Researcher: How does a nanobody grip a site made largely of loops, where histidines, arginines and exposed backbone sit beside small hydrophobic patches? The target is the Arabidopsis thaliana D-aminoacyl-tRNA deacylase GEK1: MVTLIVATTADPASINPAAALLAMPGWTAGPILPPDIKSFSNKQTRVIQHDRSIVKEDDLDLRWEEATGEVVDEVIFLSRHTAVSNRPALTVHPIGVLHLKDGESPPQGGKPGWAALPSTRIGPWFRLLKKMAEAHGLVPEFEITLEATHHGPITNKPTMFLEIGSTEEYWKRQDAAQVMALLMWEGLGLGGSEEVGKWKSETGKRKVLLGIGGGHYAPRHMDIALKDDIWVGHLLSGYSLPMEDPTQTKTTPGENYIGGNWRQSIKAAFEATKASFPGGEILAHLDHKSFKGWQKKAITEFLAEESINVGKPNDFT

The starting nanobody, numbered sequentially along its chain, is: EVQLVESGGGLVQPGGSLTLSCAASGFTFSDYALAWYRQAPGKKRELVAGISSGGSTVYMDSVKGRFTISRDNAKNSVYLQMNSLRAEDTAVYYCAATEYYDYSGETYYDYWGQGTLVTVSS

A model of the two together, with the target as the first chain:
């Protein structure tokens, strides 16, 4: 069973970290994945390099298994990040497309209403990345942050994205690329140390964060994710929780139905998180300051209906 | 608490003008892109105008030349100047804010205001 790392030559923030990792000891050329995708092997790790959109090459885990007979255990994507503010950032996030309904075409891959299995490494590697970036002088120039769940491609195994942002100048930064490569080197145990962020049946602390609400960079959830031994599942920002204001919709008097995709988004994210963390204690953490009263009430009632436990920051110990 | 509070809506005759305002709090306003959306009864919400953190603007085709979006970072406010109003501009207007856009430049808004009603009627 192997870890599949995916890069694209179309993106310097993707190919440069991959090249930095491949410059480390122990890599050998691997098979060509159809149609002509190069691969490299080191212990249990496989790196593939394609030349297309990183978010639109679907099912690379299954395609690897078909071509090689090796079962993929997890997928790690290397990508650029874009932001409104254009500030430099190093980011980690799960993937999914929760804001779209069936029949809508997602412009950045995935499929409507879908949440991928989140990598168990998201929390531990976010904390490790922060330490490494600090040790290598990238902080405070680069902000080290999680991102909310978004975009494709479609995967069938636990998945995360590692990204460098937020402009072409920073996508090309070789020091950032080196830190991402060191993260993968240490995190996967390729230098012989114990790997980081694997979920084991004997895991001592088992609290798993499911983030509900807030902005794209998950500011209220990040305080929890920085705590030692906290695992991170999906993080649903406000755009993944479309809620229709009941005072603005045509409804029968006394009817309290709140439309929009928010229920399906929460269910999909919870079930994918649960599947990635067998026996884990999933706690939904609400960014209360990002919700109006009617939204907060609706979400809280729905979580109770679905038997999804709510956690305050202090419950993540 | 994140808040977006629209104001300036009302009843106006065709050919008239209105200025909508949206006061924001609870986030670093200068790091955000802002937009005005509108929703007529029974219709889908549609983008009217957007403004990036750097001041670049976009407009839907039907409002170009008639509407102007602007922002004042010192006042944490975004504005929509609406001139030459038409009956089809009748809608609830919403302020929206985001710190993220995708690789294609599409923006995904995390925060929305309550809306302000604009009625254009002779």
């Amino acid at each position: 069973m192997v870890t599949l790392i995916v890069a694209t030559t179309a993106d310097p923030a993707s190919i440069n970290p991959a090249a930095a990792l491949l410059a480390m000891p122990g890599w050998t050329a691997g098979p060509i994945l159809p149609p002509d995708i190069k691969s490299f092997s080191n212990k249990q790790t496989r790196v593939i390099q394609h030349d297309r959109s990183i978010v639109k090459e679907d099912d690379l885990d299954l395609r690897w298994e078909e071509a090689t007979g090796e079962v993929v255990d997890e997928v790690i994507f290397l990508s650029r990040h874009t932001a409104v503010s254009n500030r430099p950032a190093l980011t980690v996030h799960p993937i999914g497309v929760l804001h779209l309904k069936d029949g809508e075409s997602p412009p950045q891959g995935g499929k409507p209403g879908w949440a991928a299995l989140p990598s168990t490494r998201i929390g531990p590697w976010f904390r490790l990345l922060k330490k490494m970036a600090e040790a290598h002088g990238l902080v405070p120039e680069f902000e080290i942050t999680l991102e909310a769940t978004h975009h494709g491609p479609i995967t069938n195994k636990p998945t995360m994205f590692l990204e460098i942002g937020s402009t072409e100048e920073y996508w090309k930064r070789q020091d950032a690329a080196q830190v991402m490569a060191l993260l993968m080197w240490e995190g996967l145990g390729l230098g012989g140390s114990e790997e980081v962020g694997k979920w084991k049946s004997e895991t001592g602390k088992r609290k798993v964060l499911l983030g509900i609400g807030g902005g794209h960079y998950a500011p209220r959830h990040m305080d929890i994710a920085l705590k030692d031994d906290i695992w991170v599942g999906h993080l649903l920002s406000g755009y993944s929780l479309p809620m229709e204001d009941p005072t603005q919709t045509k409804t029968t008097p006394g009817e309290n139905y709140i439309g929009g995709n928010w229920r399906q988004s929460i269910k999909a994210a919870f079930e994918a998180t649960k599947a990635s963390f067998p026996g884990g204690e999933i706690l939904a953490h609400l960014d209360h300051k990002s919700f109006k009263g009617w939204q907060k009430k609706a979400i809280t009632e729905f979580l109770a209906e679905e038997s999804i436990n709510v956690g305050k920051p202090n419950d993540f110990t | 608490e994140v808040q977006l509070v629209e104001s300036g809506g009302g009843l106006v005759q065709p050919g008239g003008s209105l200025t909508l305002s949206c006061a924001a709090s609870g986030f670093t306003f200068s790091d955000y892109a802002l937009a005005w959306y509108r929703q007529a009864p029974g219709k889908k919400r549609e983008l009217v105008a957007g403004i990036s953190s750097g001041g670049s603007t976009v407009y839907m085709d039907s409002v170009k030349g008639r509407f102007t979006i602007s922002r004042d970072n010192a006042k944490n406010s975004v504005y929509l100047q609406m001139n030459s109003l038409r009956a089809e501009d009748t809608a609830v207007y919403y302020c929206a804010a985001t710190e993220y856009y995708d690789y294609s430049g599409e923006t995904y808004y995390d925060y929305w205001g309550q809306g302000t009603l604009v009625t254009v009627s002779s």

Modeller: It has to satisfy polar groups while covering nonpolar ones. All structures here are predicted, and the binding outcomes are computed from them rather than measured. CDR3 initially supplies most contacts: binder Y100 lies among target histidines, binder Y103 meets target R80, and binder D110 hydrogen-bonds to target S237 and nearby backbone.

Researcher: What does T28→E/Y101→T do to the binder?

Modeller: It is predicted to strengthen binding, and this candidate becomes the incumbent, the design to build on. In CDR3, threonine keeps the backbone hydrogen bond to target T82 and still touches A83 and V84, so the ring seems dispensable. Binder position 28, in CDR1, has no lasting contact either way. Neither substitution can be credited alone.

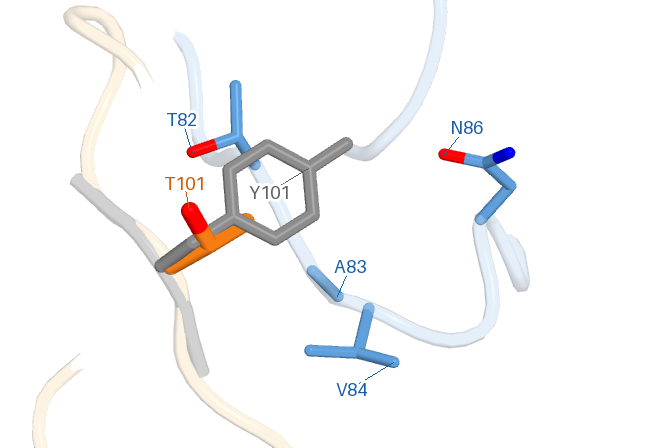
Y101→T beside target T82, A83, V84 and N86, with the old side chain gray, the new orange and target residues blue. Only one of the repeated predictions is pictured each time, with dashes for its possible hydrogen bonds; the text follows the consensus of the predictions, so the two can differ.

Researcher: And E28→T/E106→W?

Modeller: Predicted binding weakens. In CDR3, tryptophan rests against target P107, which glutamate only grazed, while binder position 28 stays clear. Elsewhere, binder Y100 trades target Y239 for H81. These contacts do not readily explain the loss.

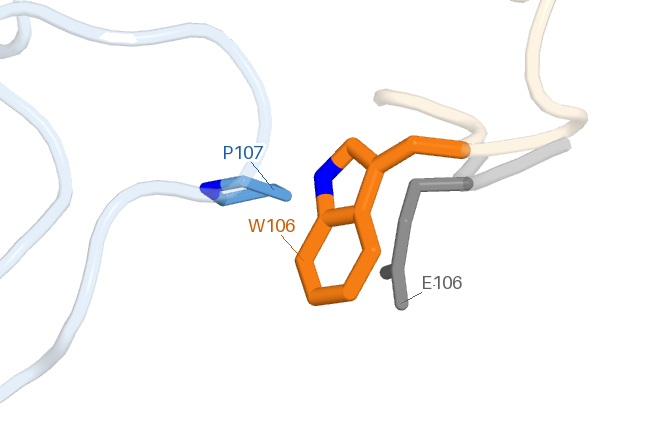
E106→W beside target P107.

Researcher: What about Y100→L/D110→Y, both in CDR3?

Modeller: That is predicted to weaken binding greatly. Leucine still touches target H216 but loses Y239 and the hydrogen bond to H150. The new tyrosine contacts target H99 and Y239, giving up aspartate's hydrogen bonds to target S237 and the backbone of H216, G238 and Y239. The pose also shifts. Lost polar anchoring is a likely cause, though each substitution's share is unknown.

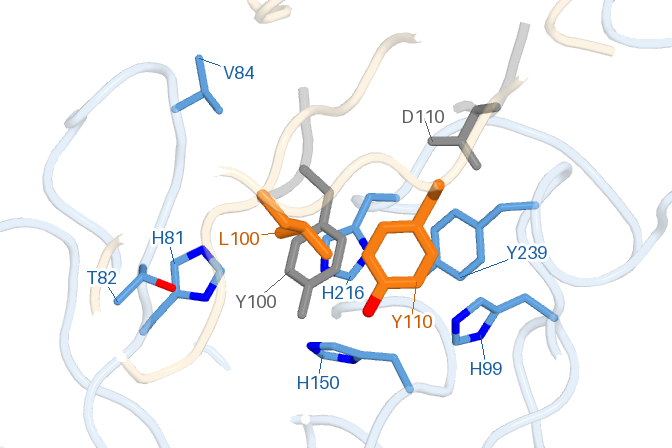
Y100→L/D110→Y with target H99, H150, H216 and Y239.

Researcher: How does E99→Y/D102→E/D110→Q fare?

Modeller: Modelled binding is far weaker. In the incumbent, these CDR3 acids meet target V84 and Y217, Q108, and the S237 region, respectively. The candidate cannot be placed reliably, so its contacts are unknown. Glutamine may fit poorly where a short carboxylate bonded to backbone, but the other substitutions could matter too.

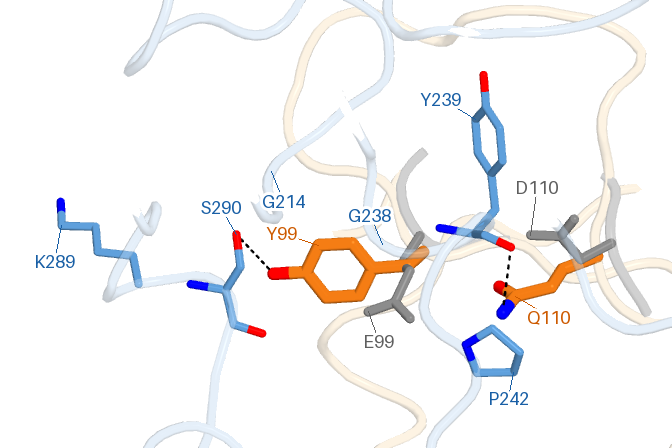
D110→Q and E99→Y, with the old binder laid onto the new pose, near target G214, G238, Y239 and K289.

Researcher: What happens with E28→T/Y103→W?

Modeller: Predicted binding is essentially unchanged, so the incumbent stays. In CDR3, tryptophan retains target R80 and T82 and also reaches I54, V55 and Q108. However, binder Y100 and S104 lose their hydrogen bonds to target H150 and Q108, perhaps offsetting the broader contact.

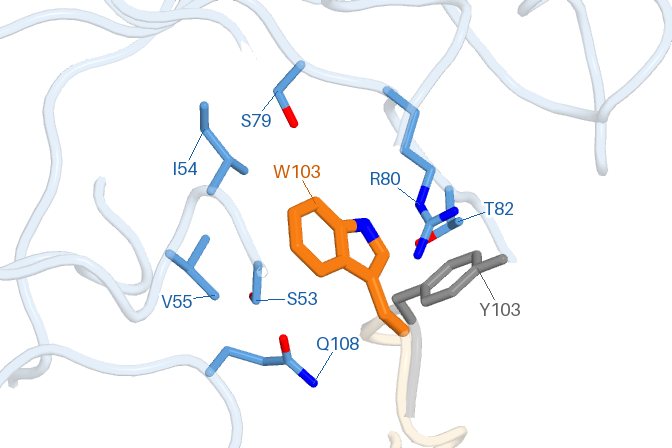
Y103→W among target I54, V55, R80, T82 and Q108.

Researcher: And E28→T/G50→V/E106→Y?

Modeller: This candidate is predicted to weaken binding. None of the new side chains, including the valine in CDR2, settles against the target. The glancing contact with target P107 disappears and the binder shifts, with no clear culprit.

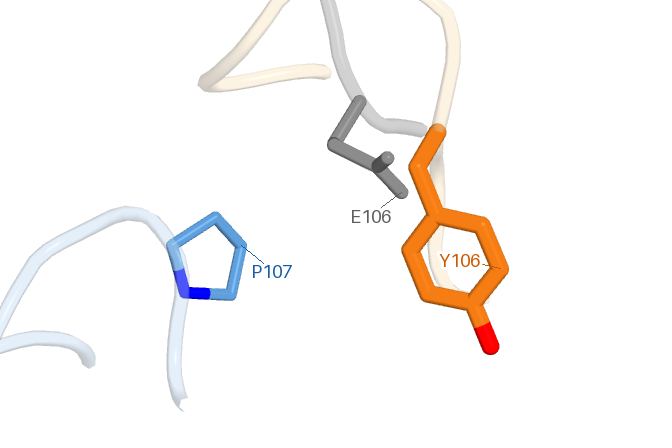
E106→Y with target P107.

Researcher: What about E28→T/Y103→E/E106→Y?

Modeller: It is predicted to strengthen binding slightly, and all three substitutions carry forward. Binder E103 keeps tyrosine's contacts with target R80 and T82 and adds a salt bridge to R80, while binder Y106 now lies against target P107. The previous candidate shared the other two substitutions, which makes charge pairing a plausible contributor, though it also differed at binder position 50.

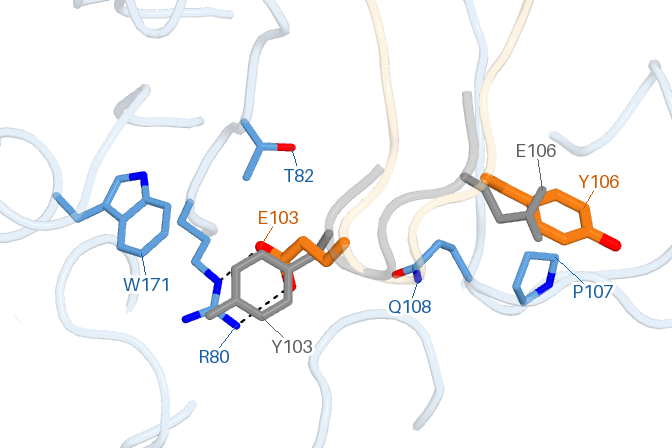
Y103→E/E106→Y near target R80, T82, P107 and Q108.

Researcher: What does T101→V do alone?

Modeller: It leaves predicted binding about level and is not kept. Swapping hydroxyl for methyl adds contact with target T82, A83 and V84 and preserves the backbone hydrogen bond. Binder V2 and E99 lose hydrogen bonds elsewhere, which may cancel any benefit.

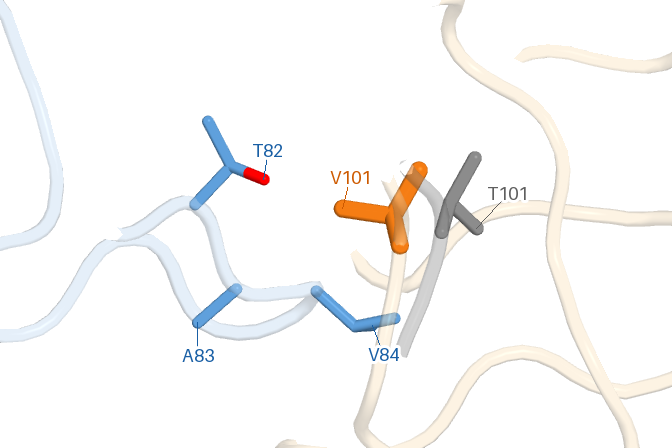
T101→V beside target T82, A83 and V84.

Researcher: And Y100→F/Y108→I?

Modeller: Binding is expected to weaken. Phenylalanine still touches target H150 and H216, but leaves H81 and lacks the hydroxyl that bonded to H150. Isoleucine, also in CDR3, keeps tyrosine's partners, target H99 and Y239. The missing hydroxyl is a reasonable suspect, although isoleucine may also fill its space less well.

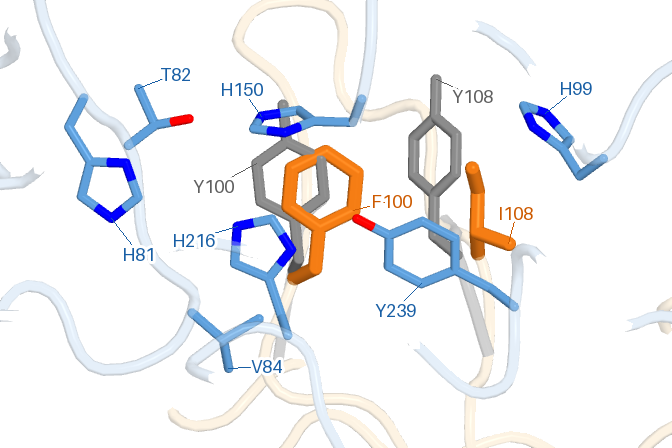
Y100→F/Y108→I with target H81, H99, H150, H216 and Y239.

Researcher: How about E103→Y/Y108→W?

Modeller: The pair is predicted to weaken binding. Tyrosine gives up the salt bridge for hydrogen bonds to target S79, H151 and the R80 backbone. Tryptophan adds target L100 and P107 to its position's contacts. Binder D31 also loses its salt bridge to target R87, so the added contacts may not repay the lost charge pairing.

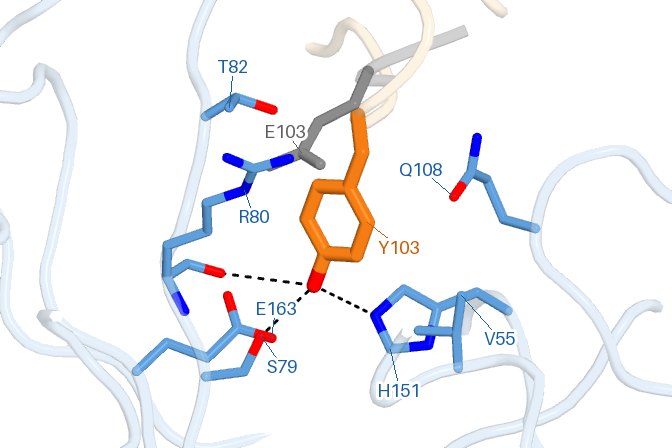
E103→Y among target V55, S79, R80, Q108 and H151.

Researcher: What does G50→V do by itself?

Modeller: Computed binding hardly moves, and glycine stays. Neither residue engages the target. Valine seems tolerated in this incumbent, which makes it harder to blame for the earlier loss.

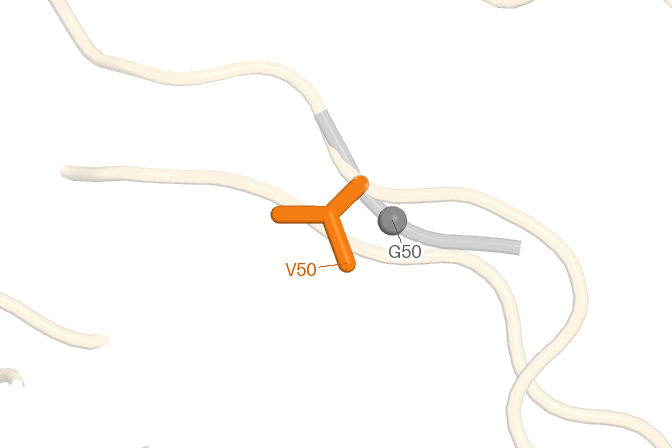
G50→V, with no target residue near enough to draw.

Researcher: And T101→I/T107→I?

Modeller: Together they are predicted to strengthen binding slightly, giving a new incumbent. Binder I101 keeps the backbone hydrogen bond to target T82 and adds a hydrophobic contact with V84. CDR3 position 107 has no lasting contact before or after, but its neighbours S104 and Y106 gain contacts with target P107 and L100, respectively. Either substitution could be responsible.

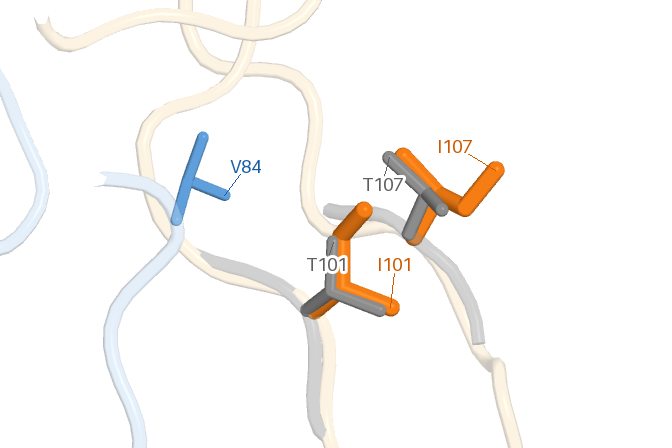
T101→I/T107→I with target V84.

Researcher: What about G50→A/I107→T/Y109→W?

Modeller: No real change in binding is predicted, so the incumbent stands. Binder positions 50 and 107 remain off the target, and tryptophan in CDR3 only brushes target G238 and Y239, as tyrosine did. Extra bulk seems to find little use there.

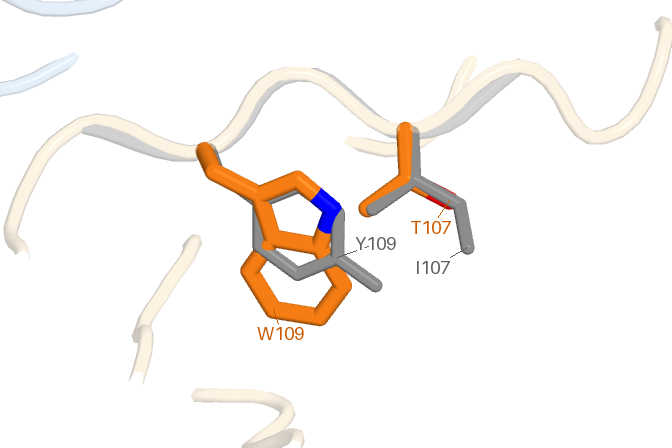
Y109→W and I107→T, with no target residue near enough to draw.

Researcher: And Y100→S?

Modeller: This single substitution is predicted to weaken binding sharply. Serine retains target H216 but loses H81 and H150, including the hydrogen bond, and binder I101 slips away from target V84. Alongside the leucine and phenylalanine candidates, this suggests the site needs both a ring to span the histidines and a hydroxyl held far enough out.

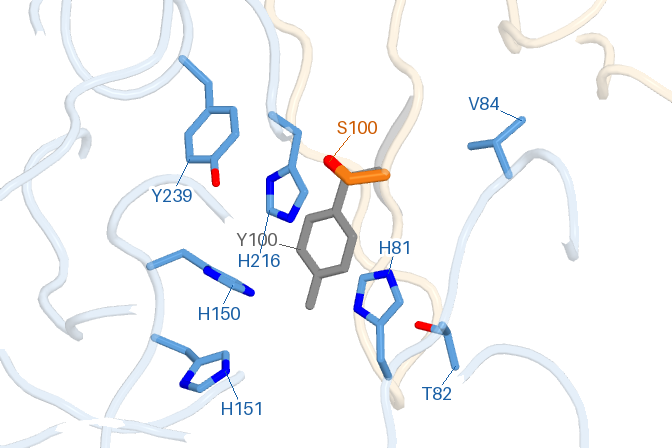
Y100→S among target H81, H150, H151 and H216.

Researcher: Which design comes out best overall?

Modeller: The one carrying Y101→I/Y103→E/E106→Y/T107→I relative to the start. It is predicted to bind far more strongly than the starting nanobody, with a confidently modelled interface: EVQLVESGGGLVQPGGSLTLSCAASGFTFSDYALAWYRQAPGKKRELVAGISSGGSTVYMDSVKGRFTISRDNAKNSVYLQMNSLRAEDTAVYYCAATEYIDESGYIYYDYWGQGTLVTVSS

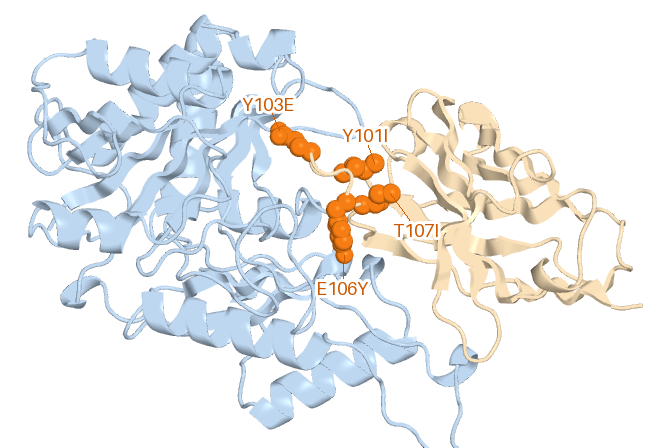
The whole final complex, with the target pale blue, the binder pale orange and side chains that differ from the start as orange spheres.

Researcher: So what does this target want from a binder?

Modeller: The predictions favor a CDR3 with well-placed polar anchors: tyrosine at 100 among the target histidines, aspartate at 110 against target S237 and the H216 backbone, and glutamate at 103 facing target R80. Only position 100 has support from a lone substitution; the others are inferred from combinations.

Around these, they favor a branched residue such as isoleucine at binder 101 near target V84, and accommodate tyrosines at 106 and 108 over target H99, P107 and Y239. They argue against shrinking binder Y100, removing its hydroxyl, or trading the anchoring acids for larger neutral residues. No candidate with an added tryptophan improves predicted binding, even when it touches more of the target.